# Shaping a nanobody against a PIG-L family deacetylase

The target is a PIG-L family deacetylase from the Terrabacteria group, possibly one domain of a larger protein.

Target sequence: MSNRDDVVIEKWDSSKSGEGRVFAAVFAHSDDLAIFAGGTIMKLISEGYTGYFIKTTNDEMDSYDLSFAETIYRIAKETDDVVEYLKLNKLYSLDYKNHYLEHSQLTEIRHRLITLFRFLKVDTVITFDPWGHYEENPDHYITAHAVETASWTAGRQLDLPELKDMGLHPKFITRKYLVARGPQLVNRVVDISPVAAQKLECMKLHVTPMDNMYRTYLDLHPGAEITQDEFVESEFLQKADPVYGVDYVEKFHYIDETDSFSFMRNQQS

The site combines a helical face running from Glu108 to Phe119, a strand and loop from Lys90 to Tyr96, and a largely hydrophobic stretch from Leu160 to Leu168. The binder is a 113-residue nanobody, numbered sequentially rather than by an antibody scheme.

Starting nanobody: EVQLVESGGGVVQPGGSLRLSCVASRIDISSNFMAWYRQTPGNQRDWLATIIGGDSINYADSVKGRFTVSRDNAKNTVYLQMNSLRPEDTALYYCRDVFYGYWGQGTLVTVSS

In silico complex, binder last:
Amino acid sequence: MSNRDDVVIEKWDSSKSGEGRVFAAVFAHSDDLAIFAGGTIMKLISEGYTGYFIKTTNDEMDSYDLSFAETIYRIAKETDDVVEYLKLNKLYSLDYKNHYLEHSQLTEIRHRLITLFRFLKVDTVITFDPWGHYEENPDHYITAHAVETASWTAGRQLDLPELKDMGLHPKFITRKYLVARGPQLVNRVVDISPVAAQKLECMKLHVTPMDNMYRTYLDLHPGAEITQDEFVESEFLQKADPVYGVDYVEKFHYIDETDSFSFMRNQQS
Amino acid sequence: EVQLVESGGGVVQPGGSLRLSCVASRIDISSNFMAWYRQTPGNQRDWLATIIGGDSINYADSVKGRFTVSRDNAKNTVYLQMNSLRPEDTALYYCRDVFYGYWGQGTLVTVSS
């Protein structure tokens, strides 16, 4: 990473370079998937990846004013629709309490993730950046930290070695798409222009959280004359900086351990 | 404290079938990894199958195609359906919680002609 100022523009590839590859999209909440990486997920699946969604929380607070039980129920059904729409193979929910992930034992979350990564034979993760800036949501940064350690230790022989008895063998996770909510550490953008409309369609399947965000927006902006559809598009599908030469992007802090792994993190290159 | 209670063992003829149950308390099997093992006298426990939440299951080669794991989340119970049983399947059968390492007491299966 000797020229971290360079931003790689990842464009759509008609080859099946993802055949035999497995990604896990690990996020805290149902809607995080589409918001931060929906286009990238569609791209990887089009390239032949098998994809999984691992959700760390139960979403119970991601409605405007429904009861906790009704929120969980509705979002679970909406998440099933999203998994089907994106052609993800399966959802695994860890069901920690929404907004309270920092209360959970980080080691427990890590161990559940290592077990899933080995079981699913994951080689690629898509998740929050543990180095990320401006994260107010504890569910996001605790998820990021758990995945950081789990993706490192999933390949190590002495981390949870007893899982071998169960046929769950160490496997390195070498490709990491770490979602950037700000400009810091962005070194890769994915061209999602071919699926921009499909990303928007996918986000509208998240009926409950979109209603929550829209009504919260109206509370913060009295007198706003924007429909929910306009709100969703303006917030989550913005035109890319013209410097990228493509209409829509998703931005990442990207790491490929097979090319750049170093104990010192390639300080000289 | 976590408790795992196996049941359903018994005596069966070769080629027969049995269904074992593992009822869990104080852990939620729907979000946990649950495994089945068996043990013969003087030997270590052999892994048979692991179920993750949902229908994701991994089987040992020795039982693949003959044994099926399933679960009932409402009853917090994991099942082991054993078909085409052979005398070498005679053992004490255990379920296990993978994350915390708890074991049940075991249920005896005897396959004899």
């Amino acid at each position: 990473m000797s020229n971290r100022d360079d931003v790689v523009i990842e464009k759509w590839d008609s080859s099946k370079s993802g055949e035999g590859r497995v990604f896990a999209a690990v996020f805290a909440h149902s809607d995080d998937l589409a918001i931060f990486a929906g286009g990238t997920i569609m791209k990887l699946i089009s390239e032949g990846y098998t994809g999984y969604f691992i959700k760390t929380t139960n979403d119970e607070m991601d409605s405007y004013d429904l009861s906790f039980a009704e929120t969980i129920y509705r979002i679970a059904k909406e998440t099933d629709d999203v998994v089907e729409y994106l052609k993800l193979n399966k959802l695994y929910s860890l069901d920690y309490k929404n907004h309270y992930l920092e209360h959970s034992q980080l080691t427990e979350i890590r161990h559940r993730l290592i077990t899933l990564f080995r079981f699913l034979k994951v080689d690629t993760v898509i998740t929050f950046d543990p180095w990320g800036h401006y994260e107010e949501n504890p569910d996001h940064y605790i998820t990021a930290h758990a995945v950081e350690t789990a993706s490192w230790t999933a390949g190590r022989q002495l981390d949870l070695p007893e899982l071998k008895d169960m046929g769950l063998h160490p496997k390195f996770i070498t490709r990491k798409y770490l979602v950037a909510r700000g400009p810091q550490l962005v070194n890769r953008v994915v061209d999602i222009s071919p699926v921009a409309a499909q990303k928007l369609e996918c986000m509208k399947l998240h009926v409950t959280p979109m209603d929550n965000m829209y009504r919260t927006y109206l509370d913060l902006h009295p007198g706003a004359e924007i429909t929910q559809d306009e709100f969703v598009e303006s917030e989550f599908l913005q035109k890319a900086d013209p410097v990228y030469g493509v209409d829509y992007v998703e931005k990442f802090h990207y790491i490929d351990e097979t090319d750049s792994f170093s104990f010192m993190r390639n300080q000289q290159s | 404290e976590v408790q795992l209670v196996e049941s359903g063992g018994g005596v069966v003829q070769p080629g027969g079938s049995l269904r074992l149950s593992c009822v869990a308390s104080r852990i939620d099997i729907s979000s946990n990894f649950m495994a089945w093992y068996r043990q013969t006298p003087g030997n270590q426990r052999d892994w048979l199958a692991t179920i993750i939440g949902g229908d994701s299951i991994n089987y040992a080669d020795s039982v693949k195609g003959r044994f099926t794991v399933s679960r009932d989340n409402a009853k917090n119970t994991v099942y082991l359906q054993m078909n085409s049983l052979r005398p070498e399947d005679t053992a004490l059968y255990y379920c296990r919680d993978v994350f915390y390492g708890y074991w049940g007491q075991g249920t005896l299966v005897t396959v004899s002609s």

Nothing here is measured: the structures are predictions, and every effect on binding reflects a model's judgment of the interface. Each step modifies the parent, the best design so far.

## The CDRs and the helical face

The first step puts leucine in place of the nanobody's Phe33, phenylalanine in place of Ile52 and aspartate in place of Val98, and the design ranks lower. Neither it nor the starting design docks convincingly, so contacts cannot explain the difference.

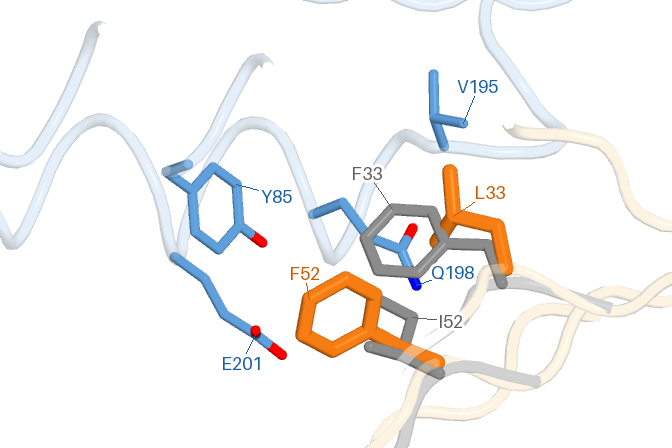
Binder positions 33 and 52 near target Tyr85, Val195, Gln198 and Glu201, with the old binder overlaid on the new pose (old side chains gray, new orange, target blue). These views use one predicted model apiece and draw its polar contacts as dashes; a bond that most other predictions lack is treated as absent in the text.

Tyrosine in place of Phe33 in CDR1 is predicted to impair binding. The pose is still too uncertain to suggest why, and the starting design remains the parent.

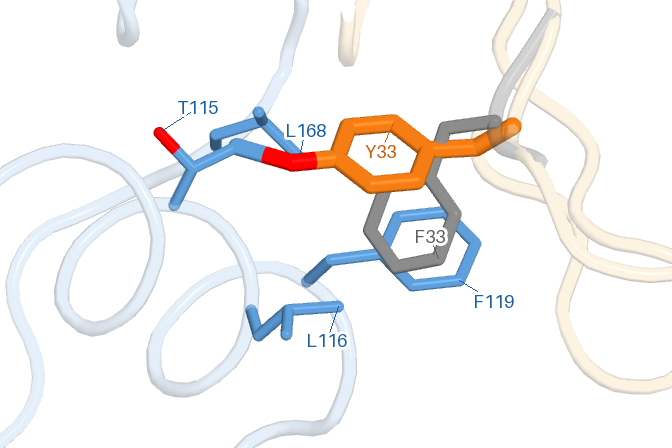
Tyrosine for binder Phe33 near target Thr115, Leu116, Phe119 and Leu168, with the old binder overlaid on the new pose.

Tyrosine in place of Thr50 in CDR2 is expected to help, and is carried forward. A credible pose now appears, with the ring against the target's Phe119, Met166 and Leu168. A broad aromatic side chain probably covers this hydrophobic patch in a way that threonine cannot.

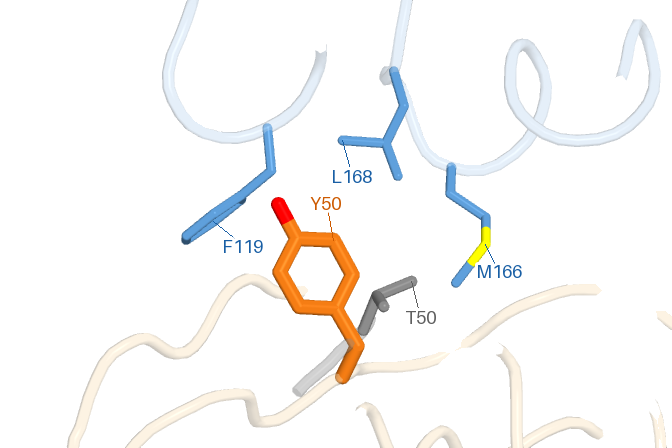
Tyrosine for binder Thr50, with target Phe119, Met166 and Leu168.

With tyrosine in place of Phe99 in CDR3, the ranking is essentially unchanged, so phenylalanine stays. Either ring rests on the target's Arg112, Thr115 and Leu116, and the added hydroxyl finds no hydrogen-bond partner in this pose.

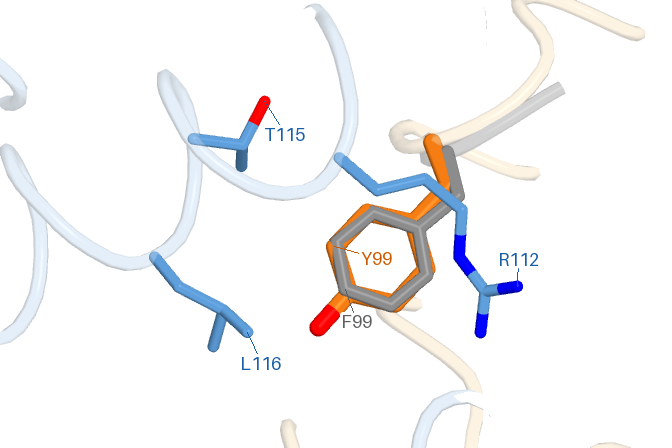
Tyrosine for binder Phe99, with target Arg112, Thr115 and Leu116.

## CDR1 and CDR2 along the strand and loop

Arginine in place of Ser31, together with isoleucine in place of Gly53, ranks far higher and becomes the parent. Ser31 hydrogen-bonded to the target's Asp95. Arginine bonds to that residue's backbone and extends across target Tyr96, Glu108 and Arg112, despite the last one's positive charge. Where glycine only grazed target Lys90 and Tyr92, isoleucine meets Leu94 and Leu116. The binder's Phe99 also shifts from target Thr115 toward His111. More buried surface is a plausible explanation, though the credit cannot be divided between the substitutions.

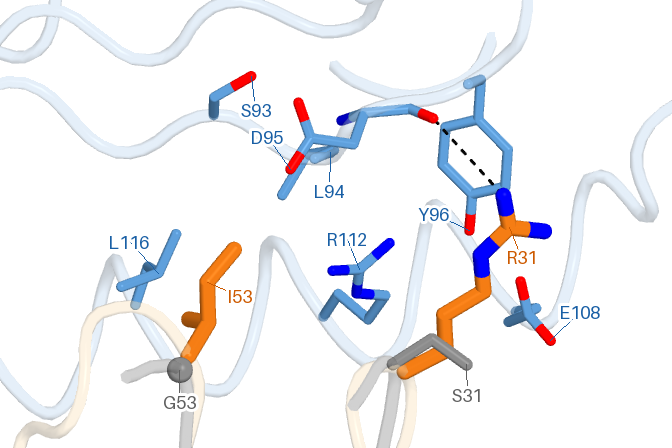
Arginine for binder Ser31 and isoleucine for Gly53 near target Leu94, Asp95, Tyr96, Glu108, Arg112 and Leu116, with the old binder overlaid on the new pose.

Leucine in place of Arg31 and serine in place of Tyr50 make the modelled interaction much weaker, and both are dropped. Leucine touches the target's Leu94 but gives up the bond to Asp95 and the reach to Tyr96 and Glu108. Serine makes no lasting contact where tyrosine covered the hydrophobic patch. New hydrogen bonds elsewhere apparently cannot offset the combined loss.

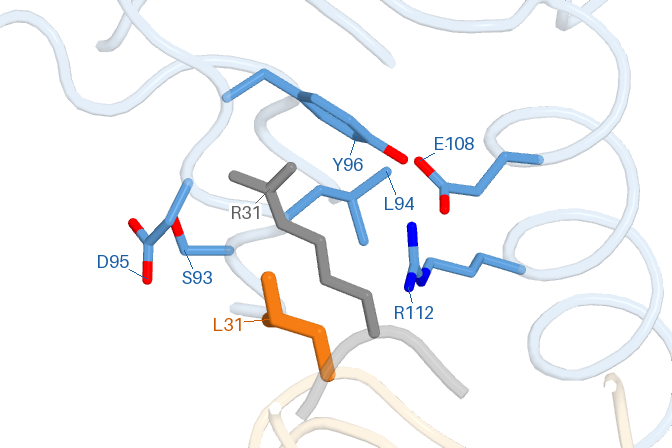
Leucine for binder Arg31, with target Leu94, Asp95, Tyr96, Glu108 and Arg112.

When tyrosine goes in place of Ile53, the design ranks far worse, so isoleucine stays. Tyrosine hydrogen-bonds to the backbone of target Ser93 but loses the packing against Leu94 and Leu116. That pair of leucines seems to suit a compact aliphatic group better than a long, polar-tipped ring.

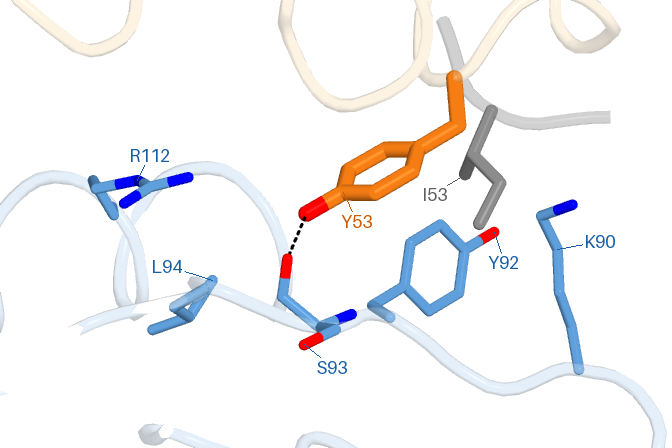
Tyrosine for binder Ile53 near target Tyr92, Ser93 and Leu94, with the old binder overlaid on the new pose.

## CDR1 and CDR3 around the target's Arg112

Asparagine in place of Ser30, combined with tyrosine in place of Phe99, is predicted to improve binding, and both are kept. Position 30 only brushes the target's Arg112 before and after. Tyr99 retains phenylalanine's contacts with target His111, Arg112 and Leu160, and adds hydrogen bonds to Thr115 and the His111 backbone. The binder's Arg31 also gains a salt bridge to target Glu108. The ring's earlier shift may explain why its hydroxyl now finds partners, although asparagine could contribute to the gain too.

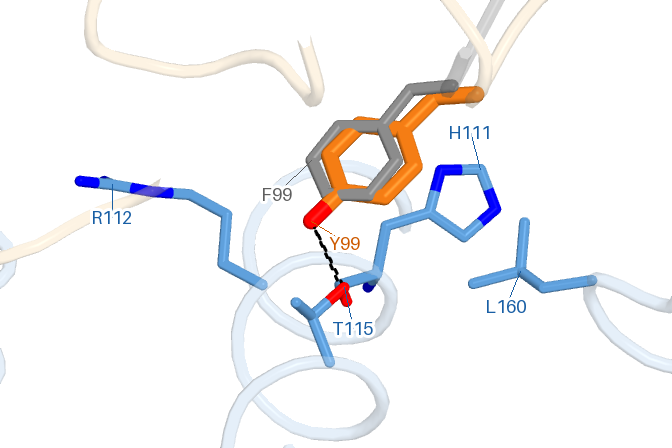
Tyrosine for binder Phe99, with target His111, Arg112, Thr115 and Leu160.

## The two sides of the target's Phe119

Aspartate in place of Ser56 in CDR2 ranks about level with the parent and is not adopted. Serine touched the target's Phe119. Aspartate keeps that contact, forms a salt bridge with Lys90, and both packs against and hydrogen-bonds to Tyr92. However, the bridge from binder Arg31 to target Glu108 disappears, which may cancel the benefit.

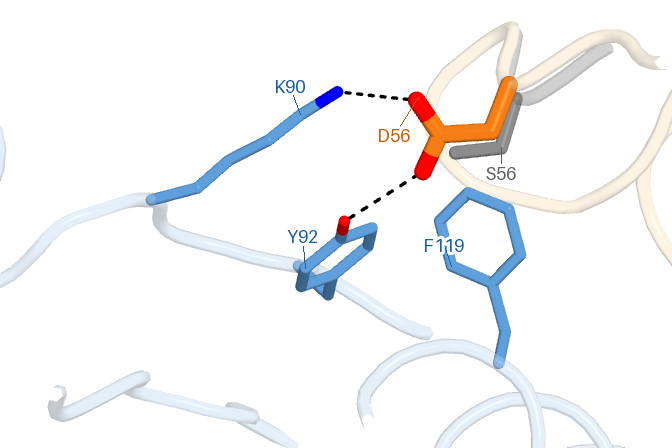
Aspartate for binder Ser56, with target Lys90, Tyr92 and Phe119.

Leucine in place of Phe33 makes no appreciable difference to the ranking, and the parent stands. Phenylalanine reached the target's Thr115, Leu163, Met166 and Leu168, whereas leucine meets only Leu163 and Met166. Small gains and losses occur elsewhere, so the full ring looks dispensable here.

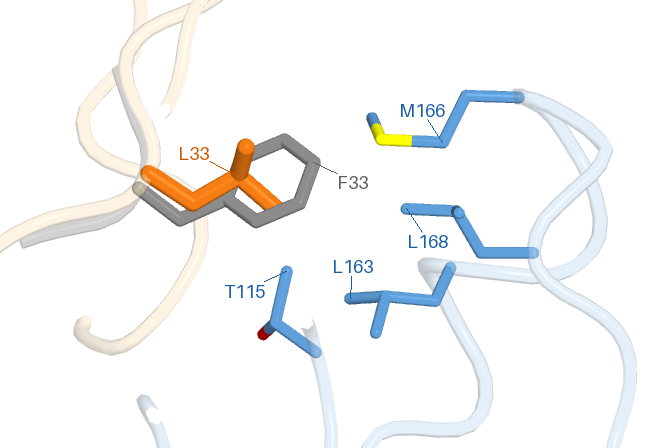
Leucine for binder Phe33, with target Thr115, Leu163, Met166 and Leu168.

Pairing leucine in place of Ile53 with aspartate in place of Ser56 is expected to hurt, and neither is retained. Aspartate again engages the target's Lys90 and Tyr92, but leucine leaves Leu94 and Leu116 for Tyr92. Binder Arg31 loses its hold on target Glu108 as well. Since aspartate alone was neutral, suspicion falls on leucine, whose different branching may fit less well.

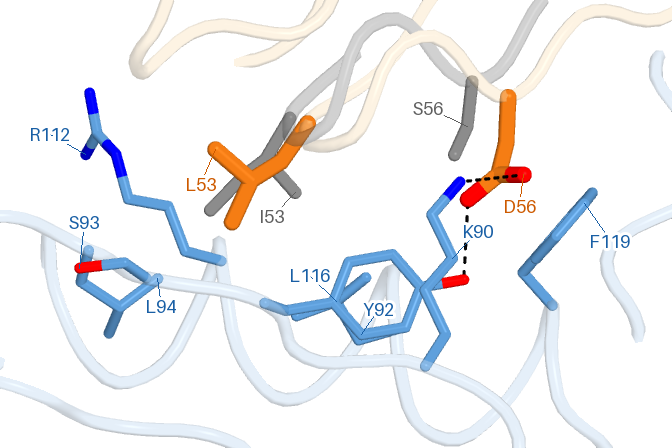
Leucine for binder Ile53 and aspartate for Ser56, with target Lys90, Tyr92, Leu94, Leu116 and Phe119.

With leucine in place of Phe33, aspartate in place of Ser56 and threonine in place of Ile57, the modelled interaction gets stronger, and this design becomes the parent. Leu33 holds only target Leu163, while Thr57 grazes Phe119 where isoleucine had no stable contact. Asp56 makes its bonds to target Lys90 and Tyr92, and this time the bridge from binder Arg31 to target Glu108 survives. Having both bridges may matter. The first two substitutions were each neutral alone, so the gain could come from threonine or from the combination.

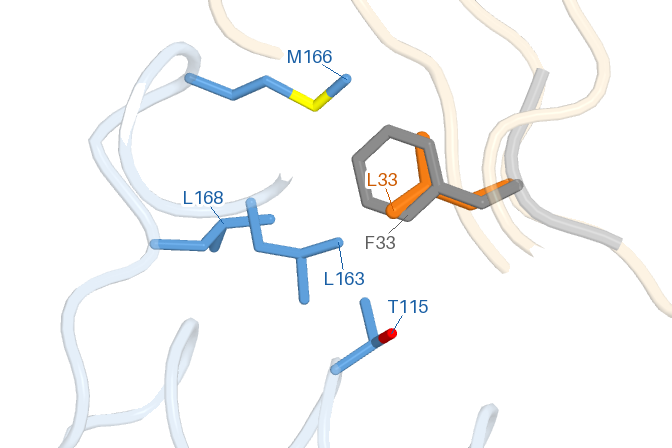
Leucine for binder Phe33, with target Thr115, Leu163, Met166 and Leu168.

Tryptophan in place of Ile52 plus alanine in place of Asp56 ranks lower, leaving the parent as it is. Tryptophan adds target Leu116 to isoleucine's contacts with Thr115 and Phe119, but alanine loses all of aspartate's interactions. Binder Tyr50 also slips off target Phe119, and the bridge to Glu108 breaks. The missing charge, the extra bulk or both could be responsible.

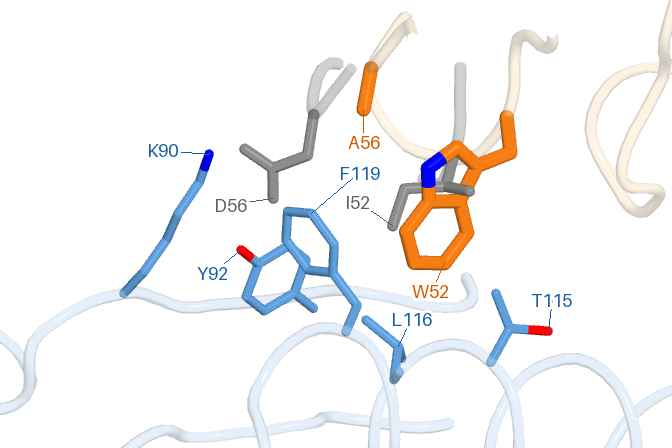
Tryptophan for binder Ile52 and alanine for Asp56, with target Lys90, Tyr92, Thr115, Leu116 and Phe119.

## Contacts with the target's Met166 and His111

Tyrosine in place of Ala35 and histidine in place of Tyr99 are predicted to impair binding severely, and are discarded. Tyr35 presses against target Met166, which alanine scarcely reached. His99 hydrogen-bonds to target His111 but moves toward Thr107 and Glu108, abandoning tyrosine's contacts with Arg112, Thr115 and Leu160. Binder Arg31 loses packing too. Either the shorter ring at 99 or crowding at 35 might disturb the fit.

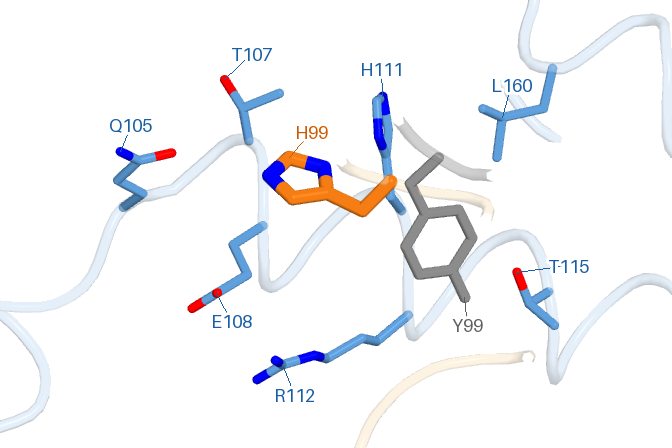
Histidine for binder Tyr99, with target Thr107, Glu108, His111, Arg112, Thr115 and Leu160.

## What this surface asks of a binder

The best design is the one made by adding Leu33, Asp56 and Thr57. It also carries Asn30, Arg31, Tyr50, Ile53 and Tyr99, ranks far above the start, and has a confidently predicted interface.

Final nanobody: EVQLVESGGGVVQPGGSLRLSCVASRIDINRNLMAWYRQTPGNQRDWLAYIIIGDDTNYADSVKGRFTVSRDNAKNTVYLQMNSLRPEDTALYYCRDVYYGYWGQGTLVTVSS

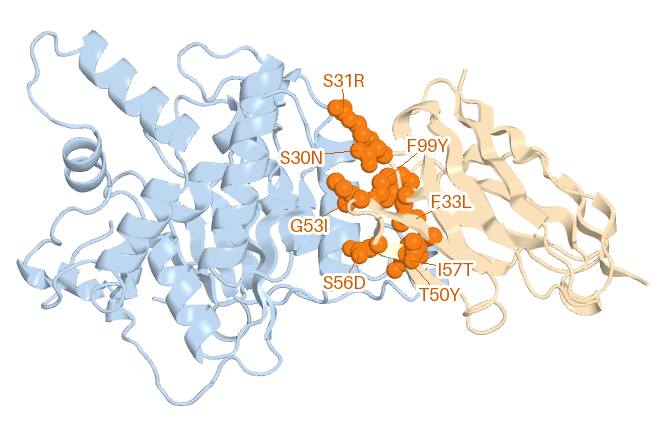
The final complex, with the target pale blue, the binder pale orange and side chains that differ from the start as orange spheres.

The predictions favor a hydrophobic center with polar anchors around it. Binder position 50 wants an aromatic ring over target Phe119, Met166 and Leu168, with the binder's Tyr37, Trp47 and Val98 also surrounding Met166. Isoleucine suits position 53, against target Leu94 and Leu116, and serves at 52, against Thr115 and Phe119. Leucine is enough at 33.

Around that center, the favored combination has arginine at 31 paired with target Glu108, aspartate at 56 engaging Lys90 and Tyr92, and tyrosine at 99 bonding to His111 and Thr115. The last two pay off only alongside other substitutions.

The predictions argue against tyrosine, and probably leucine, at 53. They also disfavor shortening 31 and 50 together, pairing tryptophan at 52 with alanine at 56, and pairing tyrosine at 35 with histidine at 99. A new polar contact appears worthwhile only when the existing packing and salt bridges survive it.